Client: What chemical problem does this site pose? The target is a MazF family transcriptional regulator from candidate division MSBL1, and I have a 66-residue minibinder.

Target sequence: MPYTRGEVVWGPEPFKSVVRPRPWVVLSNEKHPFHGEEYLAATLTTTKRKEVIEIKEEHWIEGGAPKKSYVAPWVIITLKHGDIQEKIGKLKLDFLEKVVEDLKSYISRKND

Starting binder: MSEAERLLELLRRSGDPADFLEHYERFWDAADAEGVSDEEEERYAELVNEALREMLERARRRERAQ

The predicted pose of the binder on its target:
């Protein structure tokens, strides 16, 4: 069954010579042209950095919040369904609207 | 016991996803600071995945028991 928007999954980080697993939140929905095979996802981190979005306890539907948990909205990848190992939680969709707004601000050109 | 090995043991003992997620980045930071080989890093990635699966099994058992 396809992963759904808001699910937090354990999957690979593609940026290193040795693949390390880490948590990702699925942002894409069934309109993705390869939905069920591929997903757009943003990374979760416990490291506070400039422009991360804090995940509070009330934002979790399933799983749990670390004491300090964030989404980095500019760290976006395509995850392949076969590379996702585990579902580890789910975030509320209204929280994800904040993530998408910030992501759009990095790639959208207003007033051009 | 190295710092990476100590942090791996904390991951293995975690009781839920929040506890696990609290420490996994620190584990990788320690492994990087120790300069582990690619082979050691691959082994660590396998052990981290195993620890996650074991934690999820424990959490599911708790939920079914309630």

Consultant: The site mixes exposed tryptophan, proline and other nonpolar groups with basic side chains and threonine-bearing loops. A binder has to cover the greasy parts while satisfying the polar ones, here using its second and third helices. Every structure and outcome I describe is a computed prediction, with no measured affinity behind it. Swaps are always in the binder, and each mutant is compared with the template, the best design so far.

Client: What happens with A18D and L52F? Ala18 lies against the target's Gly64, Ala65 and Pro66, and Leu52 against its Trp10, Glu86 and Ile88.

Consultant: Computed binding goes down sharply. Phe52 keeps the same partners, while Asp18 retains only Pro66. A carboxylate may fit poorly against that loop, though the swaps cannot be separated here. The starting design remains the template.

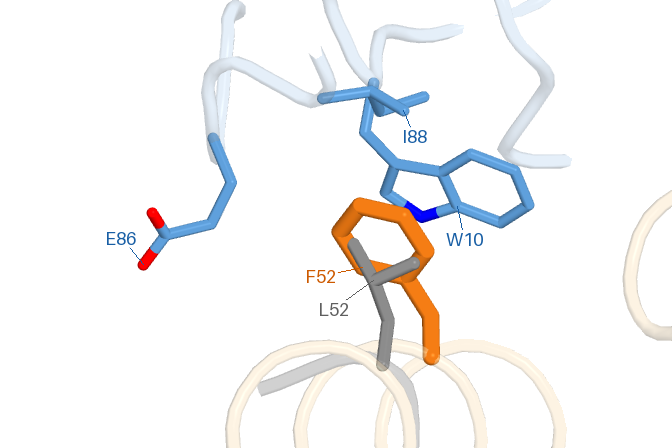
L52F beside target Trp10, Glu86 and Ile88, with the old side chain gray, the new one orange and target residues blue. Dashes in these pictures mark polar contacts in a single prediction; a bond that most other predictions lack is treated as absent in the text.

Client: And Y24F with E54A? Tyr24 contacts target Trp10, Arg22 and Pro23, and hydrogen-bonds to Arg22 and the Leu44 backbone. Glu54 has no steady partner.

Consultant: Predicted binding is improved, making this the template. Phe24 keeps the ring contacts without the hydrogen bonds, and Ala54 makes no lasting contact. Perhaps the hydroxyl does not repay the cost of shedding water, but Ala54 could also help by favoring the helix.

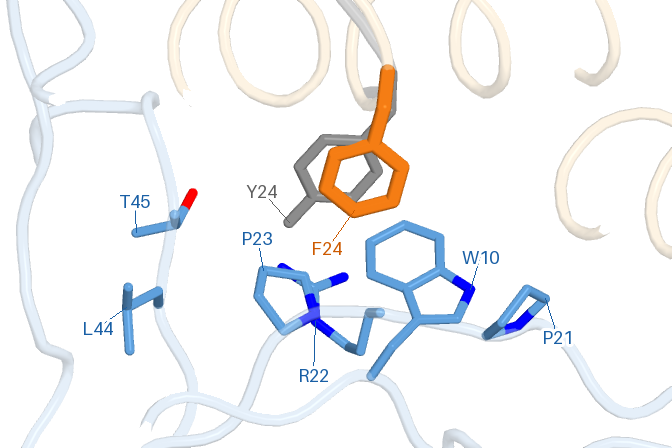
Y24F among target Trp10, Pro21, Arg22, Pro23, Leu44 and Thr45.

Client: How about A18I and D38E? Ala18 now rests on target Gly64 and Ala65, and Asp38 on Val18.

Consultant: This mutant scores far below the template. Ile18 reaches target Trp60, Ala65, Lys67 and Ser69, and Glu38 hydrogen-bonds to Ser17. Meanwhile, binder Asn49 loses its bond to Trp10, and Leu21 leaves Ile88. The bulkier isoleucine may shift the binder, gaining peripheral contacts at the expense of central ones.

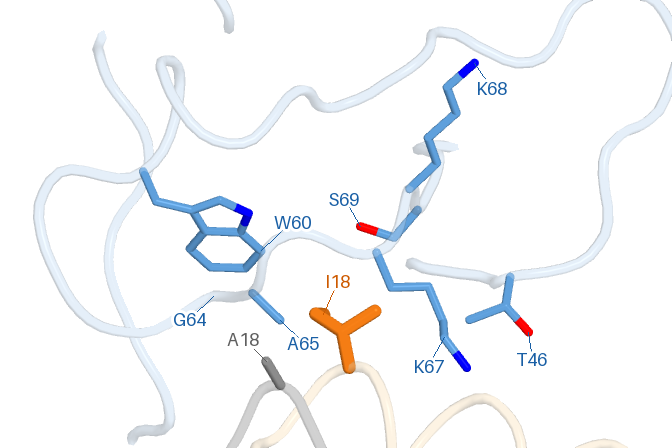
A18I near target Trp60, Gly64, Ala65, Lys67 and Ser69.

Client: Take A45V, N49Q and L52F on the third helix. Ala45 grazes target Val19 and Pro21. Asn49 hydrogen-bonds to Trp10 and Gln85 and touches Pro21, while Leu52 meets Trp10, Glu86 and Ile88.

Consultant: Computed binding goes up, and all three swaps join the template. Val45 now leans on target Arg20, while Gln49 and Phe52 keep their predecessors' partners. Larger side chains may fill this face better, although none can be credited individually. Phe52 is evidently tolerated here, which points toward Asp18 as the earlier problem.

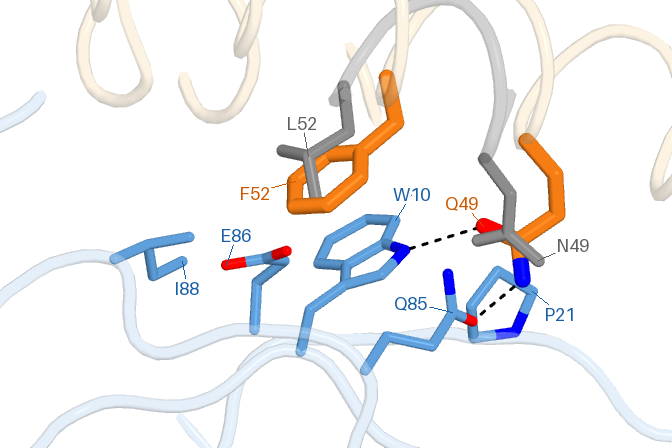
L52F and N49Q with target Trp10, Pro21, Gln85, Glu86 and Ile88.

Client: What about W28D and V48M? Trp28 lies against target Arg20, and Val48 only brushes Trp10 and Pro21.

Consultant: The pair is predicted to diminish binding severely, and no reliable complex emerges. Aspartate could pair with arginine in principle, but it lacks the broad ring that an arginine can rest against. Methionine might also crowd the interface.

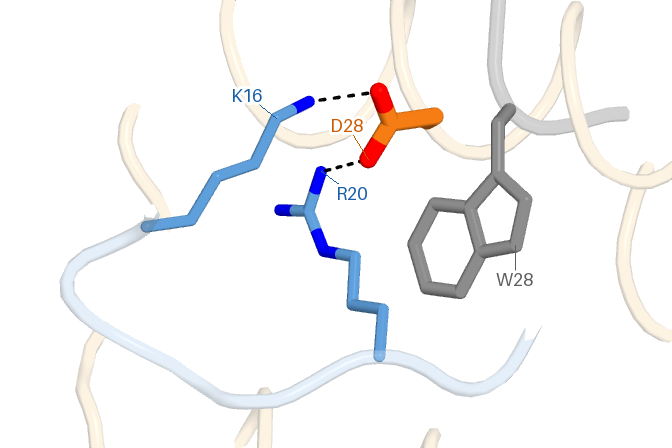
W28D with target Lys16 and Arg20.

Client: Suppose we combine A18E and Q49L. Ala18 adjoins target Gly64 and Ala65, and Gln49 bonds to Trp10 and Gln85 beside Pro21.

Consultant: Predicted binding is greatly reduced, with no trustworthy placement of the binder. Leucine cannot make the amide's hydrogen bonds, and glutamate brings bulk and charge to a close approach. Either could be responsible.

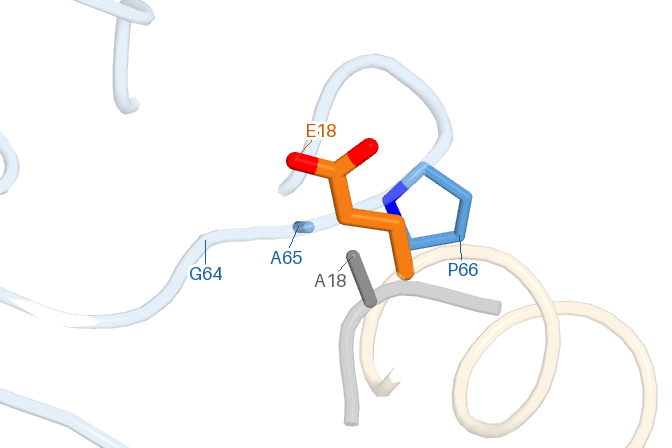
A18E beside target Gly64, Ala65 and Pro66.

Client: What do A31V and R53F do? Neither Ala31 nor Arg53 holds a steady target contact in this template.

Consultant: The mutant outperforms the template in silico and replaces it. Phe53 settles against target Gln85 and Glu86, while Val31 just grazes Arg20. Binder Glu25 also recovers a hydrogen bond to Thr47. The ring plausibly covers the carbon portions of those polar side chains, though its contribution is not isolated.

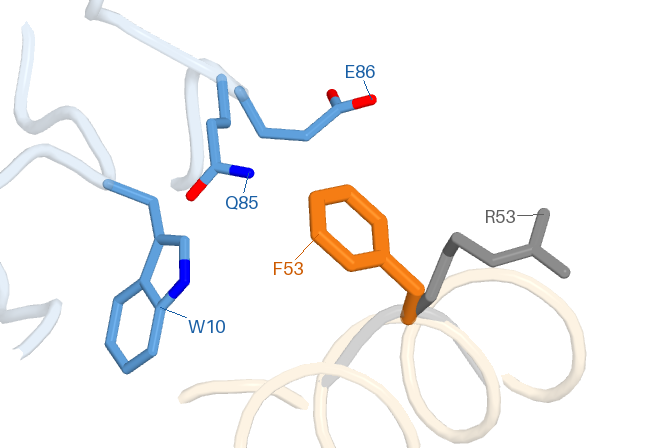
R53F with target Trp10, Gln85 and Glu86.

Client: Consider P17M, D32K and E41R. Pro17 touches target Ile88. Asp32 forms salt bridges with Lys16 and Arg20, and Glu41 pairs with Arg20 while contacting Val18.

Consultant: Computed binding goes down steeply, and the binder's position becomes uncertain. Both charge reversals put positive groups opposite a positive target loop, so repulsion is the likely cause. The effect of losing proline remains unresolved.

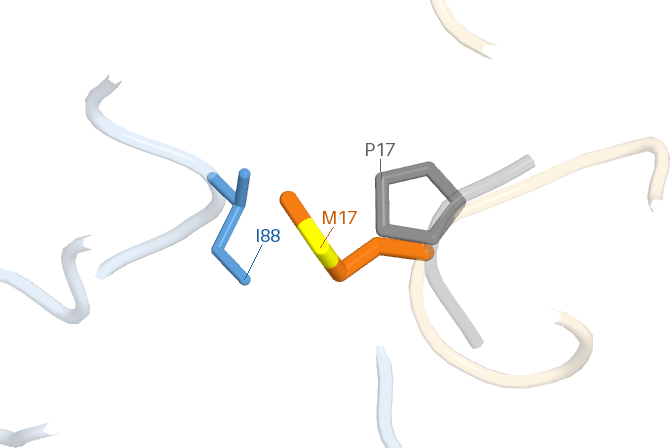
P17M near target Ile88, with the mutant laid onto the template's pose.

Client: Where do F24T and E42Y lead? Phe24 sits against target Trp10 and Arg22, and Glu42 against Val18.

Consultant: They score well below the template. Thr24 scarcely reaches Trp10, Tyr42 still meets Val18, and binder Phe53 loses Gln85 and Glu86. Threonine probably leaves the ring's space unfilled, and its branched side chain is less suited to a helix.

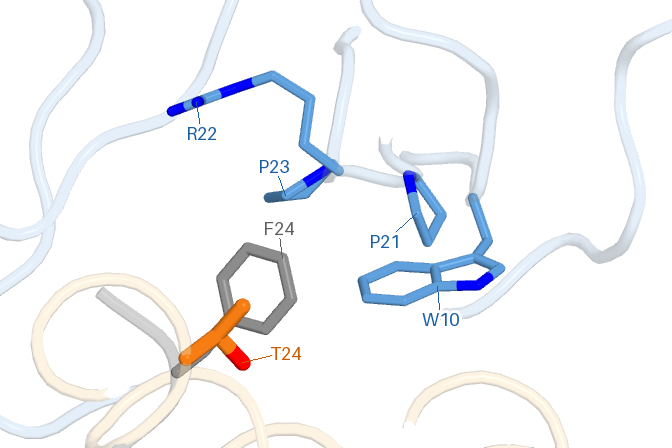
F24T with target Trp10, Pro21, Arg22 and Pro23.

Client: And E41D with F52N? Glu41 engages target Val18 and Arg20, while Phe52 covers Trp10, Glu86 and Ile88.

Consultant: Predicted binding is heavily reduced, leaving no dependable structure to inspect. Aspartate preserves the charge but shortens its reach, and asparagine puts a small polar group on a largely greasy patch. Both could contribute.

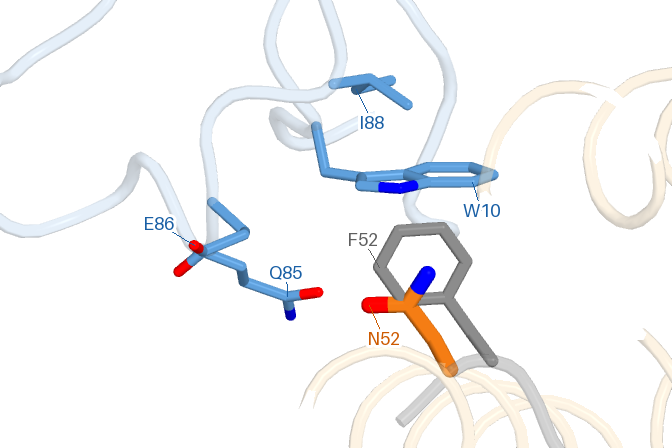
F52N with target Trp10, Gln85, Glu86 and Ile88.

Client: How do D38G, E42N and Q49Y fare? Asp38 bonds to target Ser17, and both it and Glu42 touch Val18. Gln49 bonds to Trp10 and Gln85.

Consultant: They underperform by a wide margin in silico. Gly38 hardly touches Val18, though Asn42 stays on it. Tyr49 contacts Pro21 and Gln85 without the hydrogen bonds, while binder Val45 leaves Arg20 and Phe53 leaves Glu86. The large ring may displace the third helix, and glycine may loosen it.

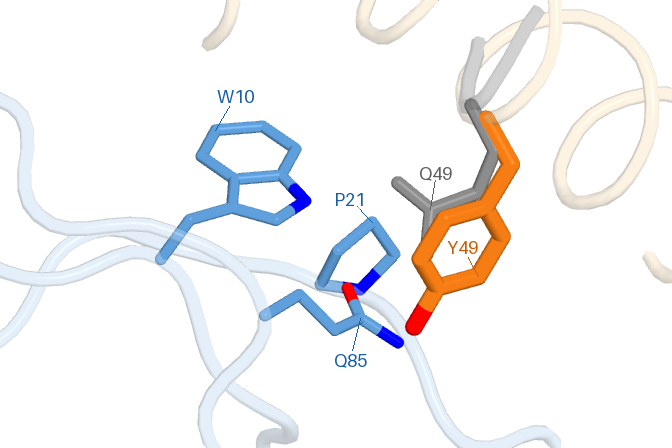
Q49Y with target Trp10, Pro21 and Gln85.

Client: What if A18I comes with V45A? Ala18 meets target Gly64 and Ala65, and Val45 meets Arg20.

Consultant: Computed binding goes down a long way. Ala45 only skims target Val18 and Val19. Ile18 again spreads toward Trp60, Lys67 and Ser69, while binder Glu22 loses its bond to the Lys67 backbone and Glu25 its bonds to Thr47. Both isoleucine mutants rearrange the contacts, suggesting that this position has little spare room.

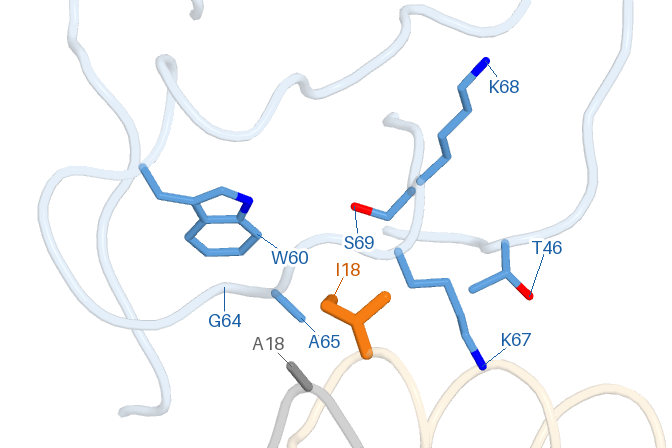
A18I with target Thr46, Trp60, Gly64, Ala65, Lys67 and Ser69.

Client: Tell me about E22Q, Q49Y and F53I. Glu22 touches target Pro66 and bonds to the Lys67 backbone. Gln49 bonds to Trp10 and Gln85, and Phe53 rests on Gln85 and Glu86.

Consultant: Together they are predicted to diminish binding drastically, and no convincing arrangement appears. Tyr49 recurs from another low-scoring mutant, making it a suspect, but losing the charge at 22 or the ring at 53 could matter too.

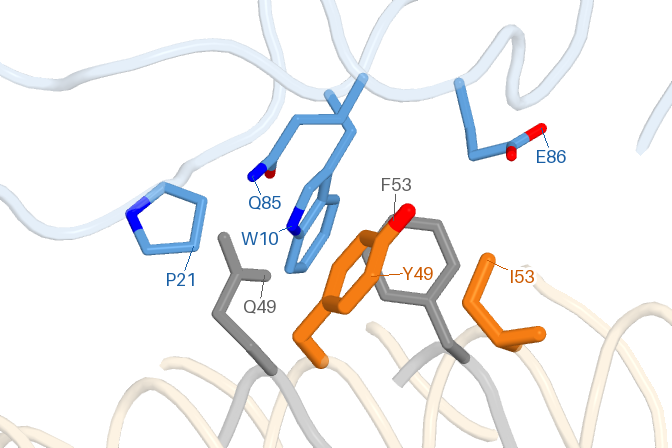
Q49Y and F53I with target Trp10, Pro21, Gln85 and Glu86.

Client: What of F20Q and E41A? Phe20 lies on target Trp10, and Glu41 contacts Val18 and pairs with Arg20.

Consultant: This mutant scores far below the template and yields no credible complex. The swaps remove an aromatic partner for the tryptophan and an acidic partner for the arginine, so two separate anchors may give way together.

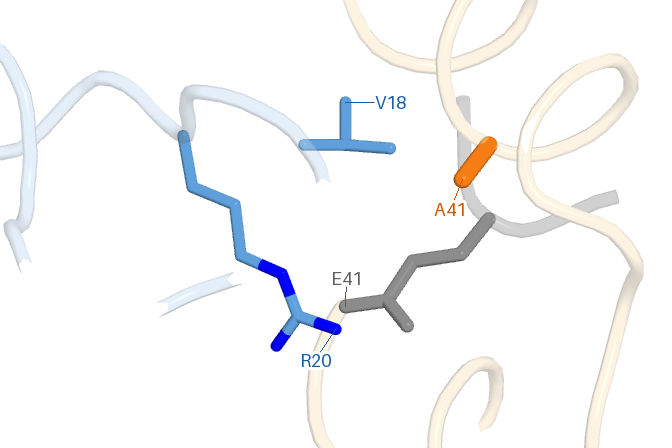
E41A with target Val18 and Arg20.

Client: And E22Q, E25L and F53E? Glu22 engages target Pro66 and Lys67, and Phe53 Gln85 and Glu86. Glu25 pairs with Arg22 and hydrogen-bonds to Thr45, Thr46 and Thr47.

Consultant: Predicted binding is strongly reduced. Leu25 contacts target Pro23, Leu44, Thr46 and Pro66, with a backbone bond to Thr46, but the carboxylate's network is gone. Gln22 just brushes Pro66, and Glu53 just brushes Gln85. Nonpolar contact seems a poor substitute for that network, and Glu53 may also be repelled by target Glu86.

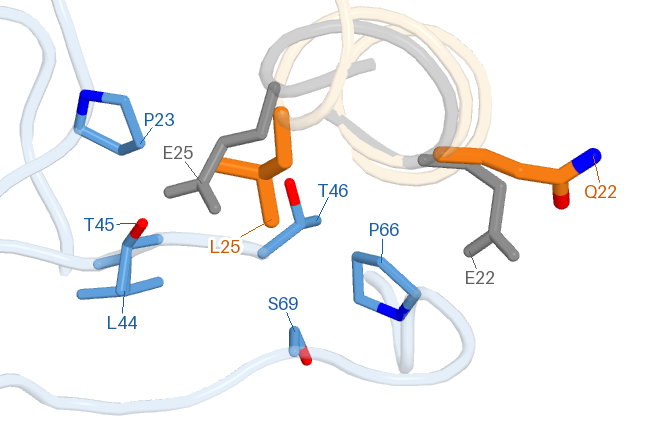
E25L and E22Q near target Pro23, Leu44, Thr45, Thr46 and Pro66, with the old binder laid onto the new pose.

Client: How about F24L, E41Q and Q49E? Phe24 contacts target Trp10 and Arg22, Glu41 Val18 and Arg20, and Gln49 Trp10, Pro21 and Gln85.

Consultant: Computed binding goes down, though less steeply. Leu24 keeps only Trp10, Gln41 trades the Arg20 salt bridge for a hydrogen bond, and Glu49 preserves glutamine's contacts. Binder Glu22 also loses its bond to Lys67. These conservative swaps may soften the loss by retaining much of the original fit.

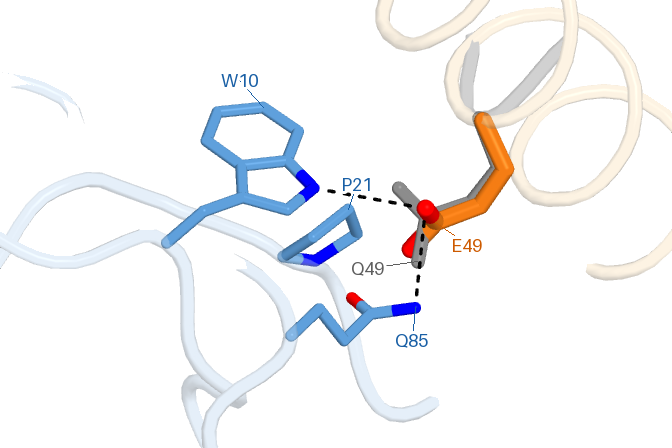
Q49E with target Trp10, Pro21 and Gln85.

Client: What happens when F24L accompanies W28Q? Phe24 rests on target Trp10 and Arg22, and Trp28 on Arg20.

Consultant: The mutant underperforms badly in silico, with no well-defined binding mode. Leu24 still allowed a complex in the previous mutant, so suspicion falls on losing Trp28, or both rings at once.

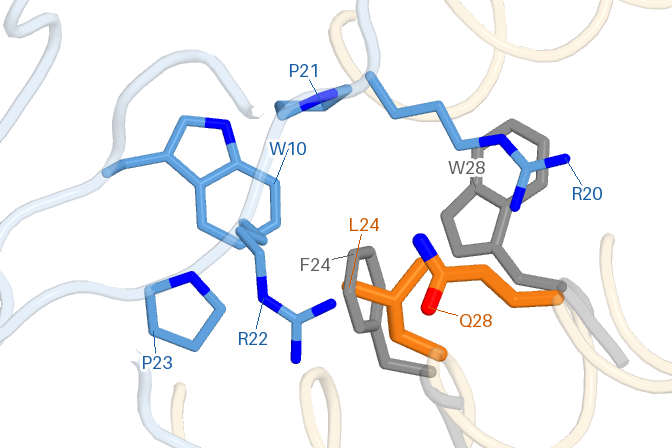
F24L and W28Q near target Trp10, Arg20, Pro21, Arg22 and Pro23, with the mutant laid onto the template's pose.

Client: Which design comes out best overall?

Consultant: The template carrying Y24F, E54A, A45V, N49Q, L52F, A31V and R53F. It scores far above the starting design, and its interface is predicted with confidence.

Final binder: MSEAERLLELLRRSGDPADFLEHFERFWDAVDAEGVSDEEEERYVELVQEAFFAMLERARRRERAQ

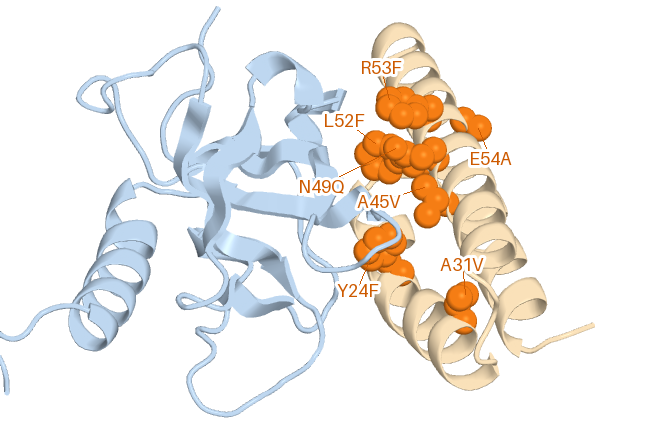
The whole final complex, with the target pale blue, the binder pale orange and side chains that differ from the start as orange spheres.

Client: So what does this target want from a binder?

Consultant: Since the swaps come in groups, each preference is an inference. The predictions favor aromatic rings at binder positions 20, 24 and 52 around target Trp10, tryptophan at 28 against Arg20, and phenylalanine at 53 over Gln85 and Glu86. Leu21 covers target Pro23 and Pro66, and valine at 45 adds contact with Arg20.

Around that core, they favor acids: Glu25 for target Arg22 and Thr45 through Thr47, Asp32 and Glu41 for the basic Lys16 and Arg20 region, and Glu22 for the Lys67 backbone. Position 49 suits a modestly sized hydrogen-bonding group such as glutamine, facing Trp10 and Gln85, while position 18 does best as alanine.

The predictions argue against bulk or negative charge at 18, leucine or tyrosine at 49, positive charges facing Arg20, and trading the central rings or Glu25 for side chains that cannot reproduce their contacts.